Side-chain swaps in a nanobody against a DUF1476 protein

The target is a DUF1476 domain-containing protein from Alphaproteobacteria. Its binding site is a helical surface where nonpolar side chains lie among charged ones.

Target sequence: MTTFDKREEGFERKFALDEEQKFKAEARRSKLLGLWVADKLGLSGDAAAAYAKEVVVADLEEAGDADVVRKVTKDLADKGITLPETELRAKMTELYAQAVQEVKAGI

Starting nanobody (VHH) sequence: QVQLQESGGGLVQAGGSLRLSCAASGSFSDIVAVDWDRQAPGKQRELVATILINGKTNYADSVKGRFTISRDNAKNTVYLQMNSLKPEDTAVYYCNALSLDSNGDLGFYWGQGTQVTVSS

In silico complex, binder last:
């Protein structure tokens, strides 16, 4: 068990993932989100990878996803792109499901 | 990949200090976060401190003001400086790391732990 498990106690009771898998899926979700946002920001190659790392780091700064939502919304707004929070959260849910499948598949 | 090795644990009197080290082999620049956590006998493992690659740190309330986490990129090492130690700090201390490489591959790594014992 890891100390990261404290962030997901309620979630672990609903799903048959262990706490390591949940942590990996959340980190992977934030990486996938970062790449998706980087494309909207016009970033490619190394710049897109660097942006995805920033999103993963933002996810780690506090429990939950508030820092990630705040960062992505601000970065897009700074480029004149408005992404409604409801649309962002729908995308994050989609990417989390993808991340779970990838973690379970060992990729 | 990354391998983590903790060191610096031992027996110390209450009020004393220890510095724990978490030395990483491999791609240290890919490490985006390092946690120290601890587990006392019969208790759940708890987060003690976190340092992110951007330098941001977080601490458990029970250790704020006494413990300092730091990262030395030249030595590929994360430190936990523990001052004003109390018997309640007695535990096995673990370091954990998350890596993200330039290919987008995530890695999660655990150390083996180092015992800290604080005598009254």
């Amino acid at each position: 068990m890891t100390t990261f498990d404290k962030r997901e106690e309620g979630f672990e009771r609903k799903f048959a993932l262990d706490e390591e898998q949940k942590f990996k899926a959340e980190a992977r979700r934030s990486k996938l989100l970062g790449l998706w946002v980087a494309d909207k920001l016009g970033l490619s190659g190394d710049a897109a990878a660097a942006y995805a790392k920033e999103v993963v780091v933002a996810d780690l700064e506090e429990a939950g996803d508030a820092d990630v939502v705040r960062k992505v919304t601000k970065d897009l707004a700074d480029k004149g792109i408005t992404l409604p929070e409801t649309e962002l959260r729908a995308k994050m849910t989609e990417l989390y499901a993808q991340a779970v499948q990838e973690v379970k598949a060992g990729i | 990949q990354v391998q983590l090795q903790e060191s610096g644990g031992g027996l110390v009197q209450a009020g004393g200090s220890l510095r724990l080290s978490c030395a990483a082999s491999g791609s240290f620049s890919d490490i985006v976060a390092v946690d120290w956590d601890r587990q006392a006998p019969g208790k759940q493992r708890e987060l003690v401190a976190t340092i992110l690659i951007n330098g941001k740190t977080n601490y458990a309330d029970s250790v704020k003001g006494r413990f300092t986490i730091s990262r030395d990129n030249a030595k590929n090492t994360v430190y936990l400086q523990m001052n004003s130690l109390k018997p309640e700090d007695t535990a096995v201390y673990y370091c954990n790391a998350l890596s993200l490489d330039s290919n987008g591959d995530l890695g999660f790594y655990w150390g083996q732990g180092t015992q800290v014992t604080v005598s009254s």

Residues are numbered sequentially along each chain, not by an antibody scheme. Every structure and every effect on binding described here comes from computation, not experiment.

In the starting model, Val32 of the binder's CDR1 loop touches target Lys53. In CDR2, Leu52 lies against target Leu60 and Glu61, and that glutamate also touches binder Lys56 and hydrogen-bonds to binder Asn54. CDR3 covers target Phe23, Lys24, Arg28, Lys31, Lys53 and Val56. Each design makes one swap in the incumbent, the best binder so far, and is compared with it.

1. Leu106→Thr in CDR3 lowers predicted affinity. The leucine rests against target Arg28, whereas the threonine design cannot be placed reliably on the target. A shorter, more polar side chain probably covers the arginine's hydrocarbon stem less well.

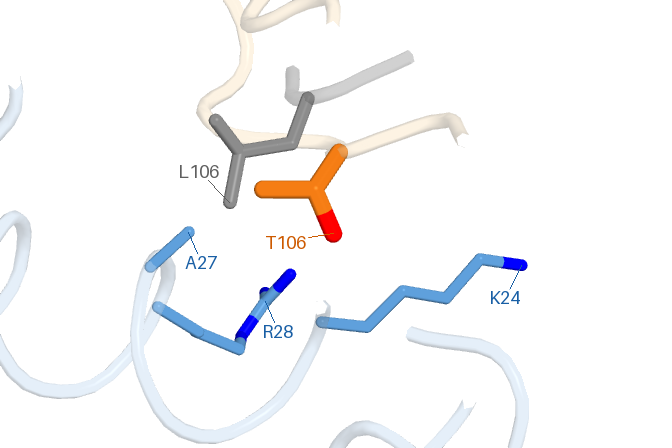
Leu106→Thr, with the old side chain gray, the new one orange, and target Lys24, Ala27 and Arg28 blue. The close-ups each come from a single predicted structure, whose polar contacts are dashed; the discussion ignores those that don't recur across predictions.

2. Leu106→His is expected to reduce affinity. Again the model settles on no dependable complex. Two polar replacements of different sizes have now lost to leucine, suggesting that nonpolar character matters beside target Arg28. Leu106 stays.

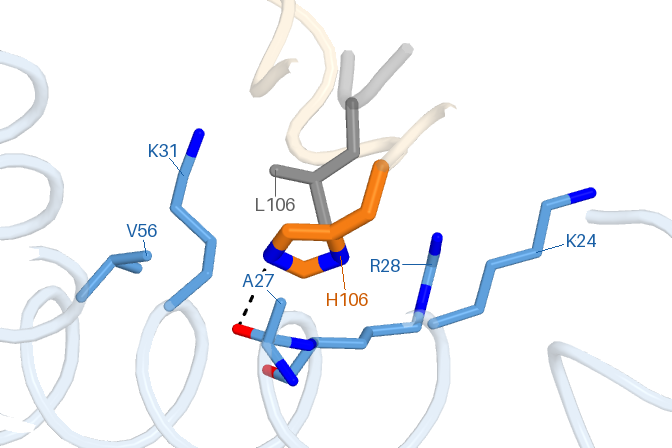
Leu106→His beside target Lys24, Ala27, Arg28, Lys31 and Val56.

3. With Lys56→Phe in CDR2, predicted affinity rises. Both side chains lie against target Glu61, and the binder shifts its position. Lysine might seem the natural partner for glutamate, but its modelled contact is simple packing, which a broad, rigid ring may do better. This design becomes the incumbent.

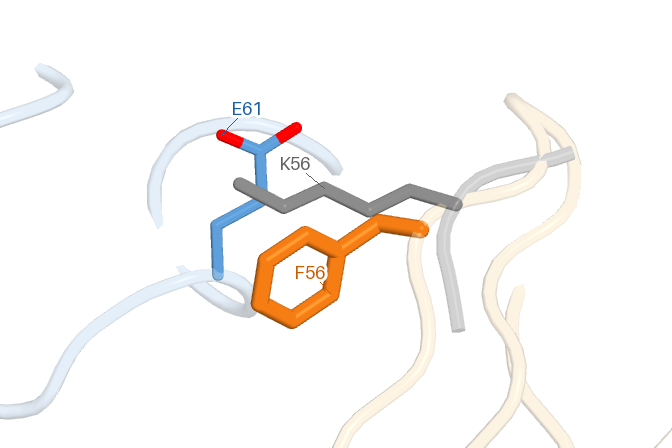
Lys56→Phe next to target Glu61.

4. Phe56→Tyr leaves predicted affinity about the same. Tyrosine keeps the contact with target Glu61 and adds a hydrogen bond to its backbone. That bond may only repay the cost of taking the polar groups out of water. The incumbent keeps Phe56.

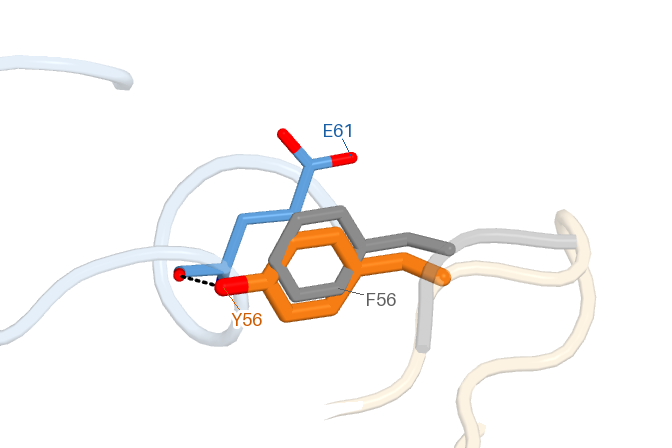
Phe56→Tyr with target Glu61.

5. The Leu52→Tyr design is predicted to bind much more weakly. Leucine fits against target Leu60 and Glu61, but with tyrosine no trustworthy arrangement emerges. The ring is probably too bulky for this part of CDR2.

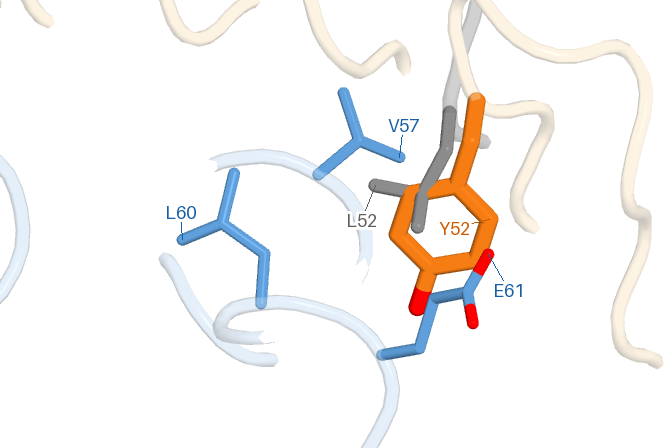
Leu52→Tyr near target Val57, Leu60 and Glu61.

6. Computed binding goes down with Phe56→Asn. The ring's contact with target Glu61 gives way to a hydrogen bond, and the binder moves. Taken together, lysine, phenylalanine, tyrosine and asparagine suggest that position 56 benefits more from aromatic surface than from polar pairing.

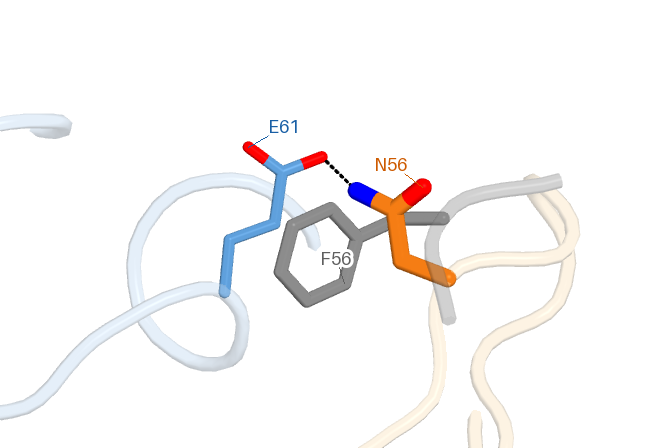
Phe56→Asn alongside target Glu61.

7. Phe108→Asp in CDR3 makes predicted affinity fall sharply. Phenylalanine lies against target Phe23 and Lys24, while the aspartate design has no well-defined binding mode. Any attraction to the lysine apparently cannot replace a ring covering nonpolar surface.

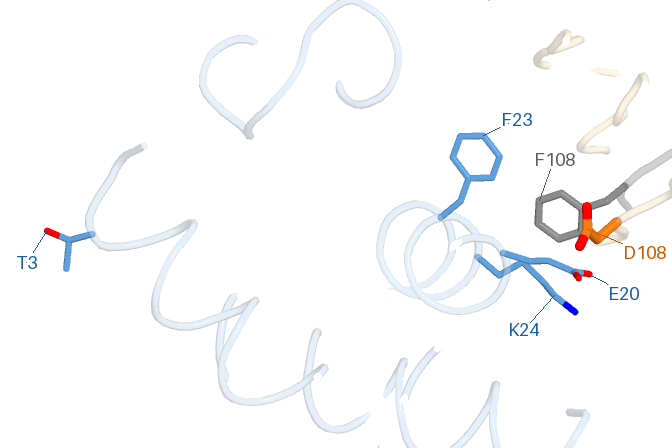
Phe108→Asp with target Thr3, Glu20, Phe23 and Lys24.

8. For Asn96→Glu, at the base of CDR3, predicted affinity is lower. In the incumbent, the asparagine hydrogen-bonds to target Thr3, but glutamate finds no lasting partner. The binder also shifts, and its Phe108 loses contact with target Lys24, so part of the cost may arise away from the swap. Asn96 is retained.

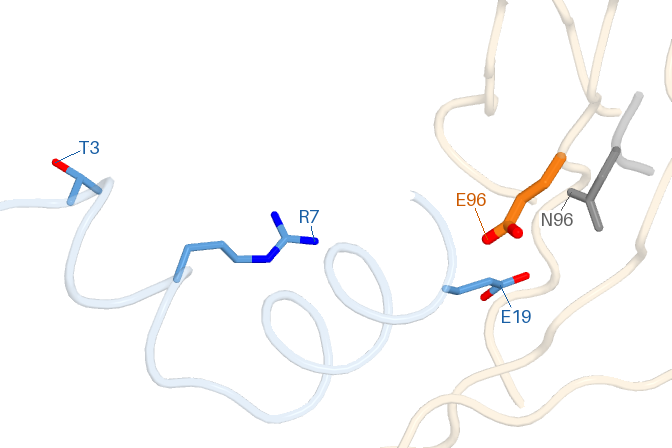
Asn96→Glu near target Thr3, Arg7 and Glu19.

9. After Phe108→Tyr, computed binding is essentially unchanged. The binder shifts, with the ring still meeting target Phe23 and Lys24 and now reaching Glu20 as well. Set beside the aspartate result, this suggests that the ring matters and the hydroxyl adds little. Phe108 stays.

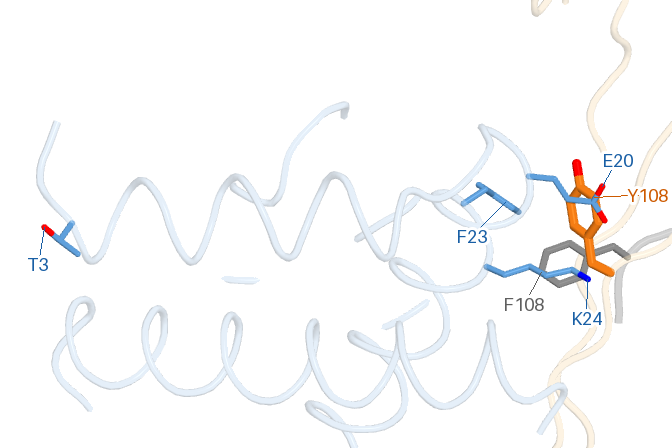
Phe108→Tyr beside target Thr3, Glu20, Phe23 and Lys24.

10. Leu100→Met in CDR3 is expected to enhance affinity. The incumbent's leucine touches target Lys53 and Val56. Methionine keeps both, adds Lys31 and Ala52, and hydrogen-bonds through its backbone to Lys53. As the binder resettles, its Leu106 gains contact with target Lys31 and its Leu98 leaves target Phe23. The flexible, unbranched chain plausibly follows this surface more closely, and Met100 joins Phe56 in the incumbent.

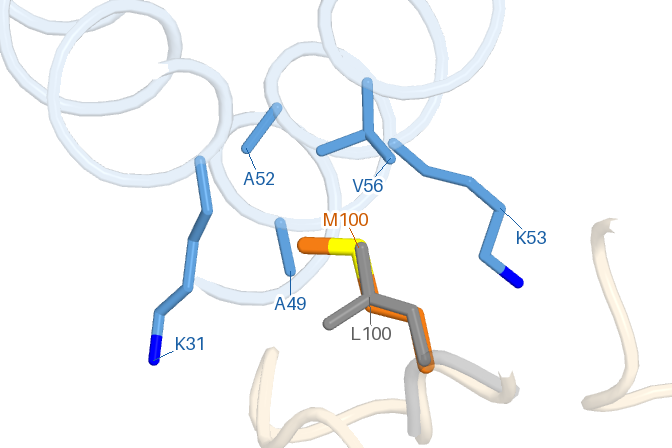
Leu100→Met among target Lys31, Ala49, Ala52, Lys53 and Val56.

11. With Met100→Lys, predicted affinity is far lower. The complex becomes too uncertain to show what replaces methionine's contacts. Lysine is also long and unbranched, so the likely fault is its positive charge, which would sit near target Lys31 and Lys53 and against nonpolar Ala52 and Val56.

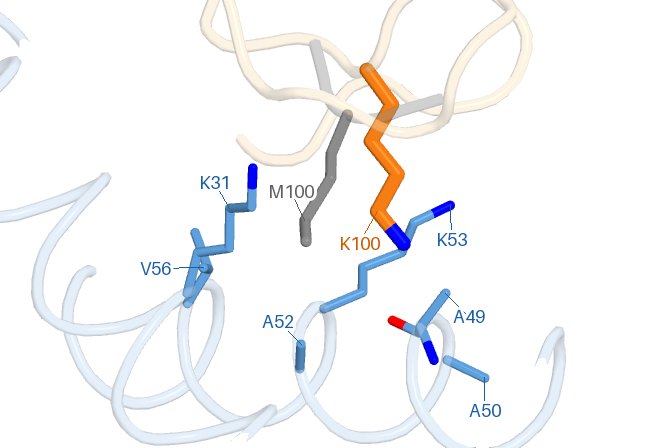
Met100→Lys, laid onto the earlier design's pose, with target Lys31, Ala49, Ala50, Ala52, Lys53 and Val56.

12. Ala33→Phe in CDR1 sends computed binding steeply down. Alanine only grazes target Leu60, which might suggest a gap to fill, yet the phenylalanine design finds no convincing fit. There may be too little room for a rigid ring.

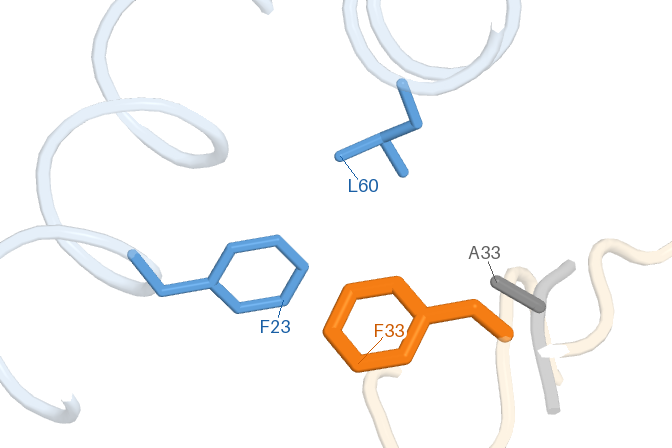
Ala33→Phe near target Phe23 and Leu60.

13. Predicted affinity falls with Leu52→Asp. Aspartate still touches target Glu61 but loses leucine's contact with target Leu60, and it brings a negative charge close to the glutamate. Repulsion and lost nonpolar contact probably both contribute.

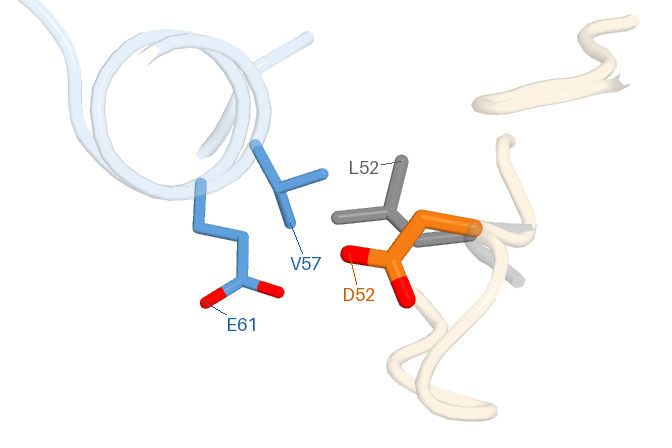
Leu52→Asp, with the old binder laid onto the new pose, beside target Val57 and Glu61.

14. Leu52→Arg is expected to reduce affinity greatly. Arginine touches target Leu60 and hydrogen-bonds to its backbone, but loses the contact with Glu61 despite their opposite charges. The binder shifts, bringing its Val32 against target Val57. Since tyrosine and arginine both cost more than aspartate, position 52 seems especially sensitive to bulk. Leucine remains.

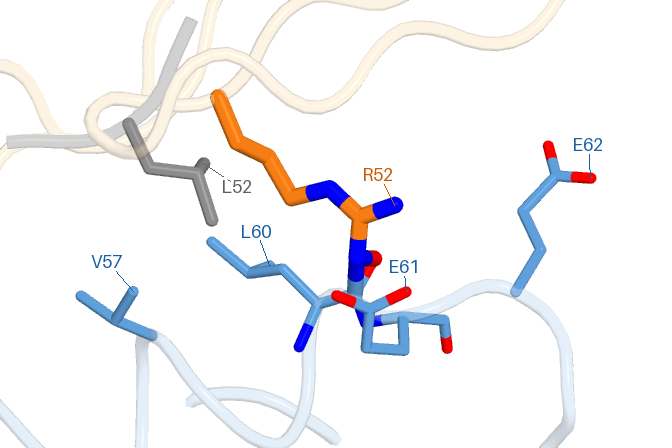
Leu52→Arg with target Val57, Leu60, Glu61 and Glu62.

15. The Gly104→Ala design is predicted to bind more tightly. This CDR3 residue keeps its backbone hydrogen bond to target Lys31 as the binder shifts, and now also touches target Leu35 and Ala49. The added methyl group probably fills a small nonpolar recess and may also stiffen the loop. Ala104 is carried into the incumbent.

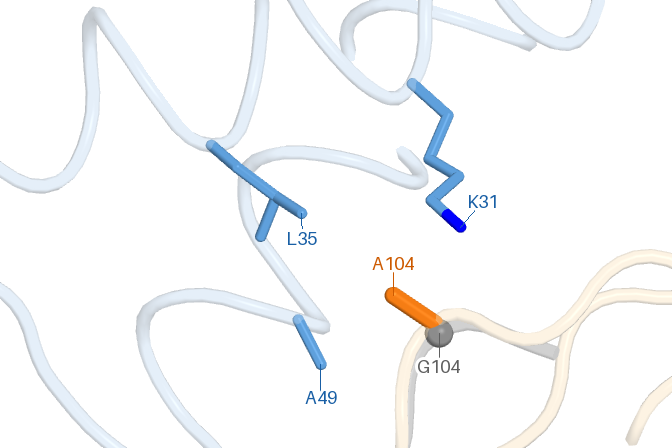
Gly104→Ala beside target Lys31, Leu35 and Ala49.

16. Ala33→Gln makes little difference to predicted affinity. Glutamine meets target Leu60 more fully than alanine does, and binder Leu98 now touches that leucine too. A flexible chain may fit where phenylalanine's ring does not, but the contacts do not explain the lack of gain. Ala33 stays.

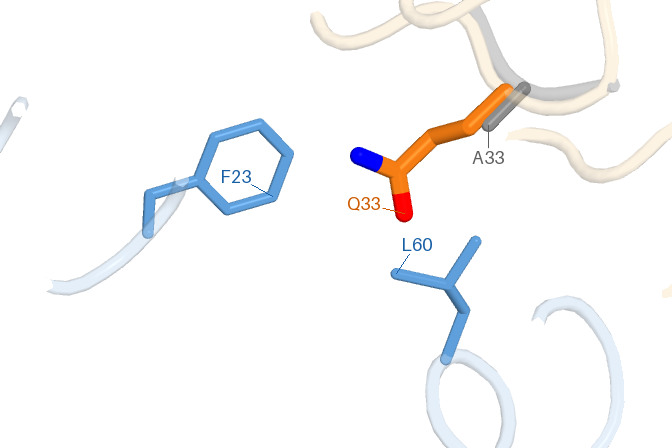
Ala33→Gln near target Phe23 and Leu60.

The best design overall is Lys56→Phe + Leu100→Met + Gly104→Ala. Its predicted affinity is much higher than that of the starting nanobody, and its interface is modelled with confidence.

Final sequence: QVQLQESGGGLVQAGGSLRLSCAASGSFSDIVAVDWDRQAPGKQRELVATILINGFTNYADSVKGRFTISRDNAKNTVYLQMNSLKPEDTAVYYCNALSMDSNADLGFYWGQGTQVTVSS

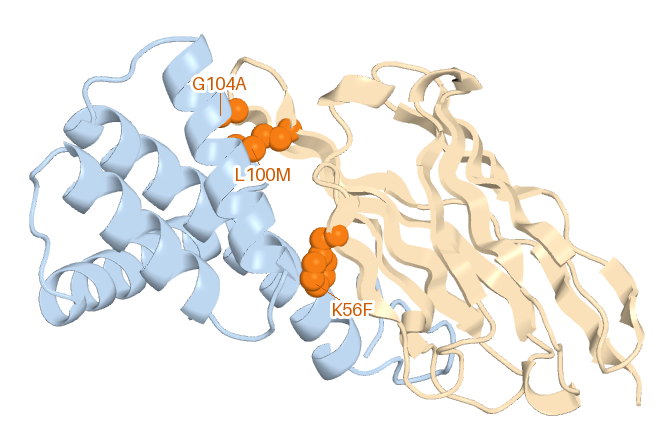
The final complex, with the target pale blue, the binder pale orange, and the side chains of binder Phe56, Met100 and Ala104 as orange spheres.

Against this target, the predictions favor uncharged side chains of well-matched size, even beside charged residues. In CDR3 they favor methionine at 100, among target Lys31, Ala52, Lys53 and Val56, and alanine at 104, touching target Leu35 and Ala49 while its backbone bonds to Lys31. Leucine suits position 106, over target Ala27, Arg28 and Lys31, and phenylalanine or tyrosine suits 108, by target Phe23 and Lys24.

In CDR2 they favor leucine at 52 and an aromatic ring at 56, around target Leu60 and Glu61. Binder Val32, Asn54 and framework Trp110 complete the modelled interface, although no swap tests them.

The swaps to avoid put a charge at 52, 96, 100 or 108, bulk at 52, a rigid ring at 33, a small polar residue at 56, or a polar one at 106. An extra hydrogen bond or contact does not by itself raise predicted affinity.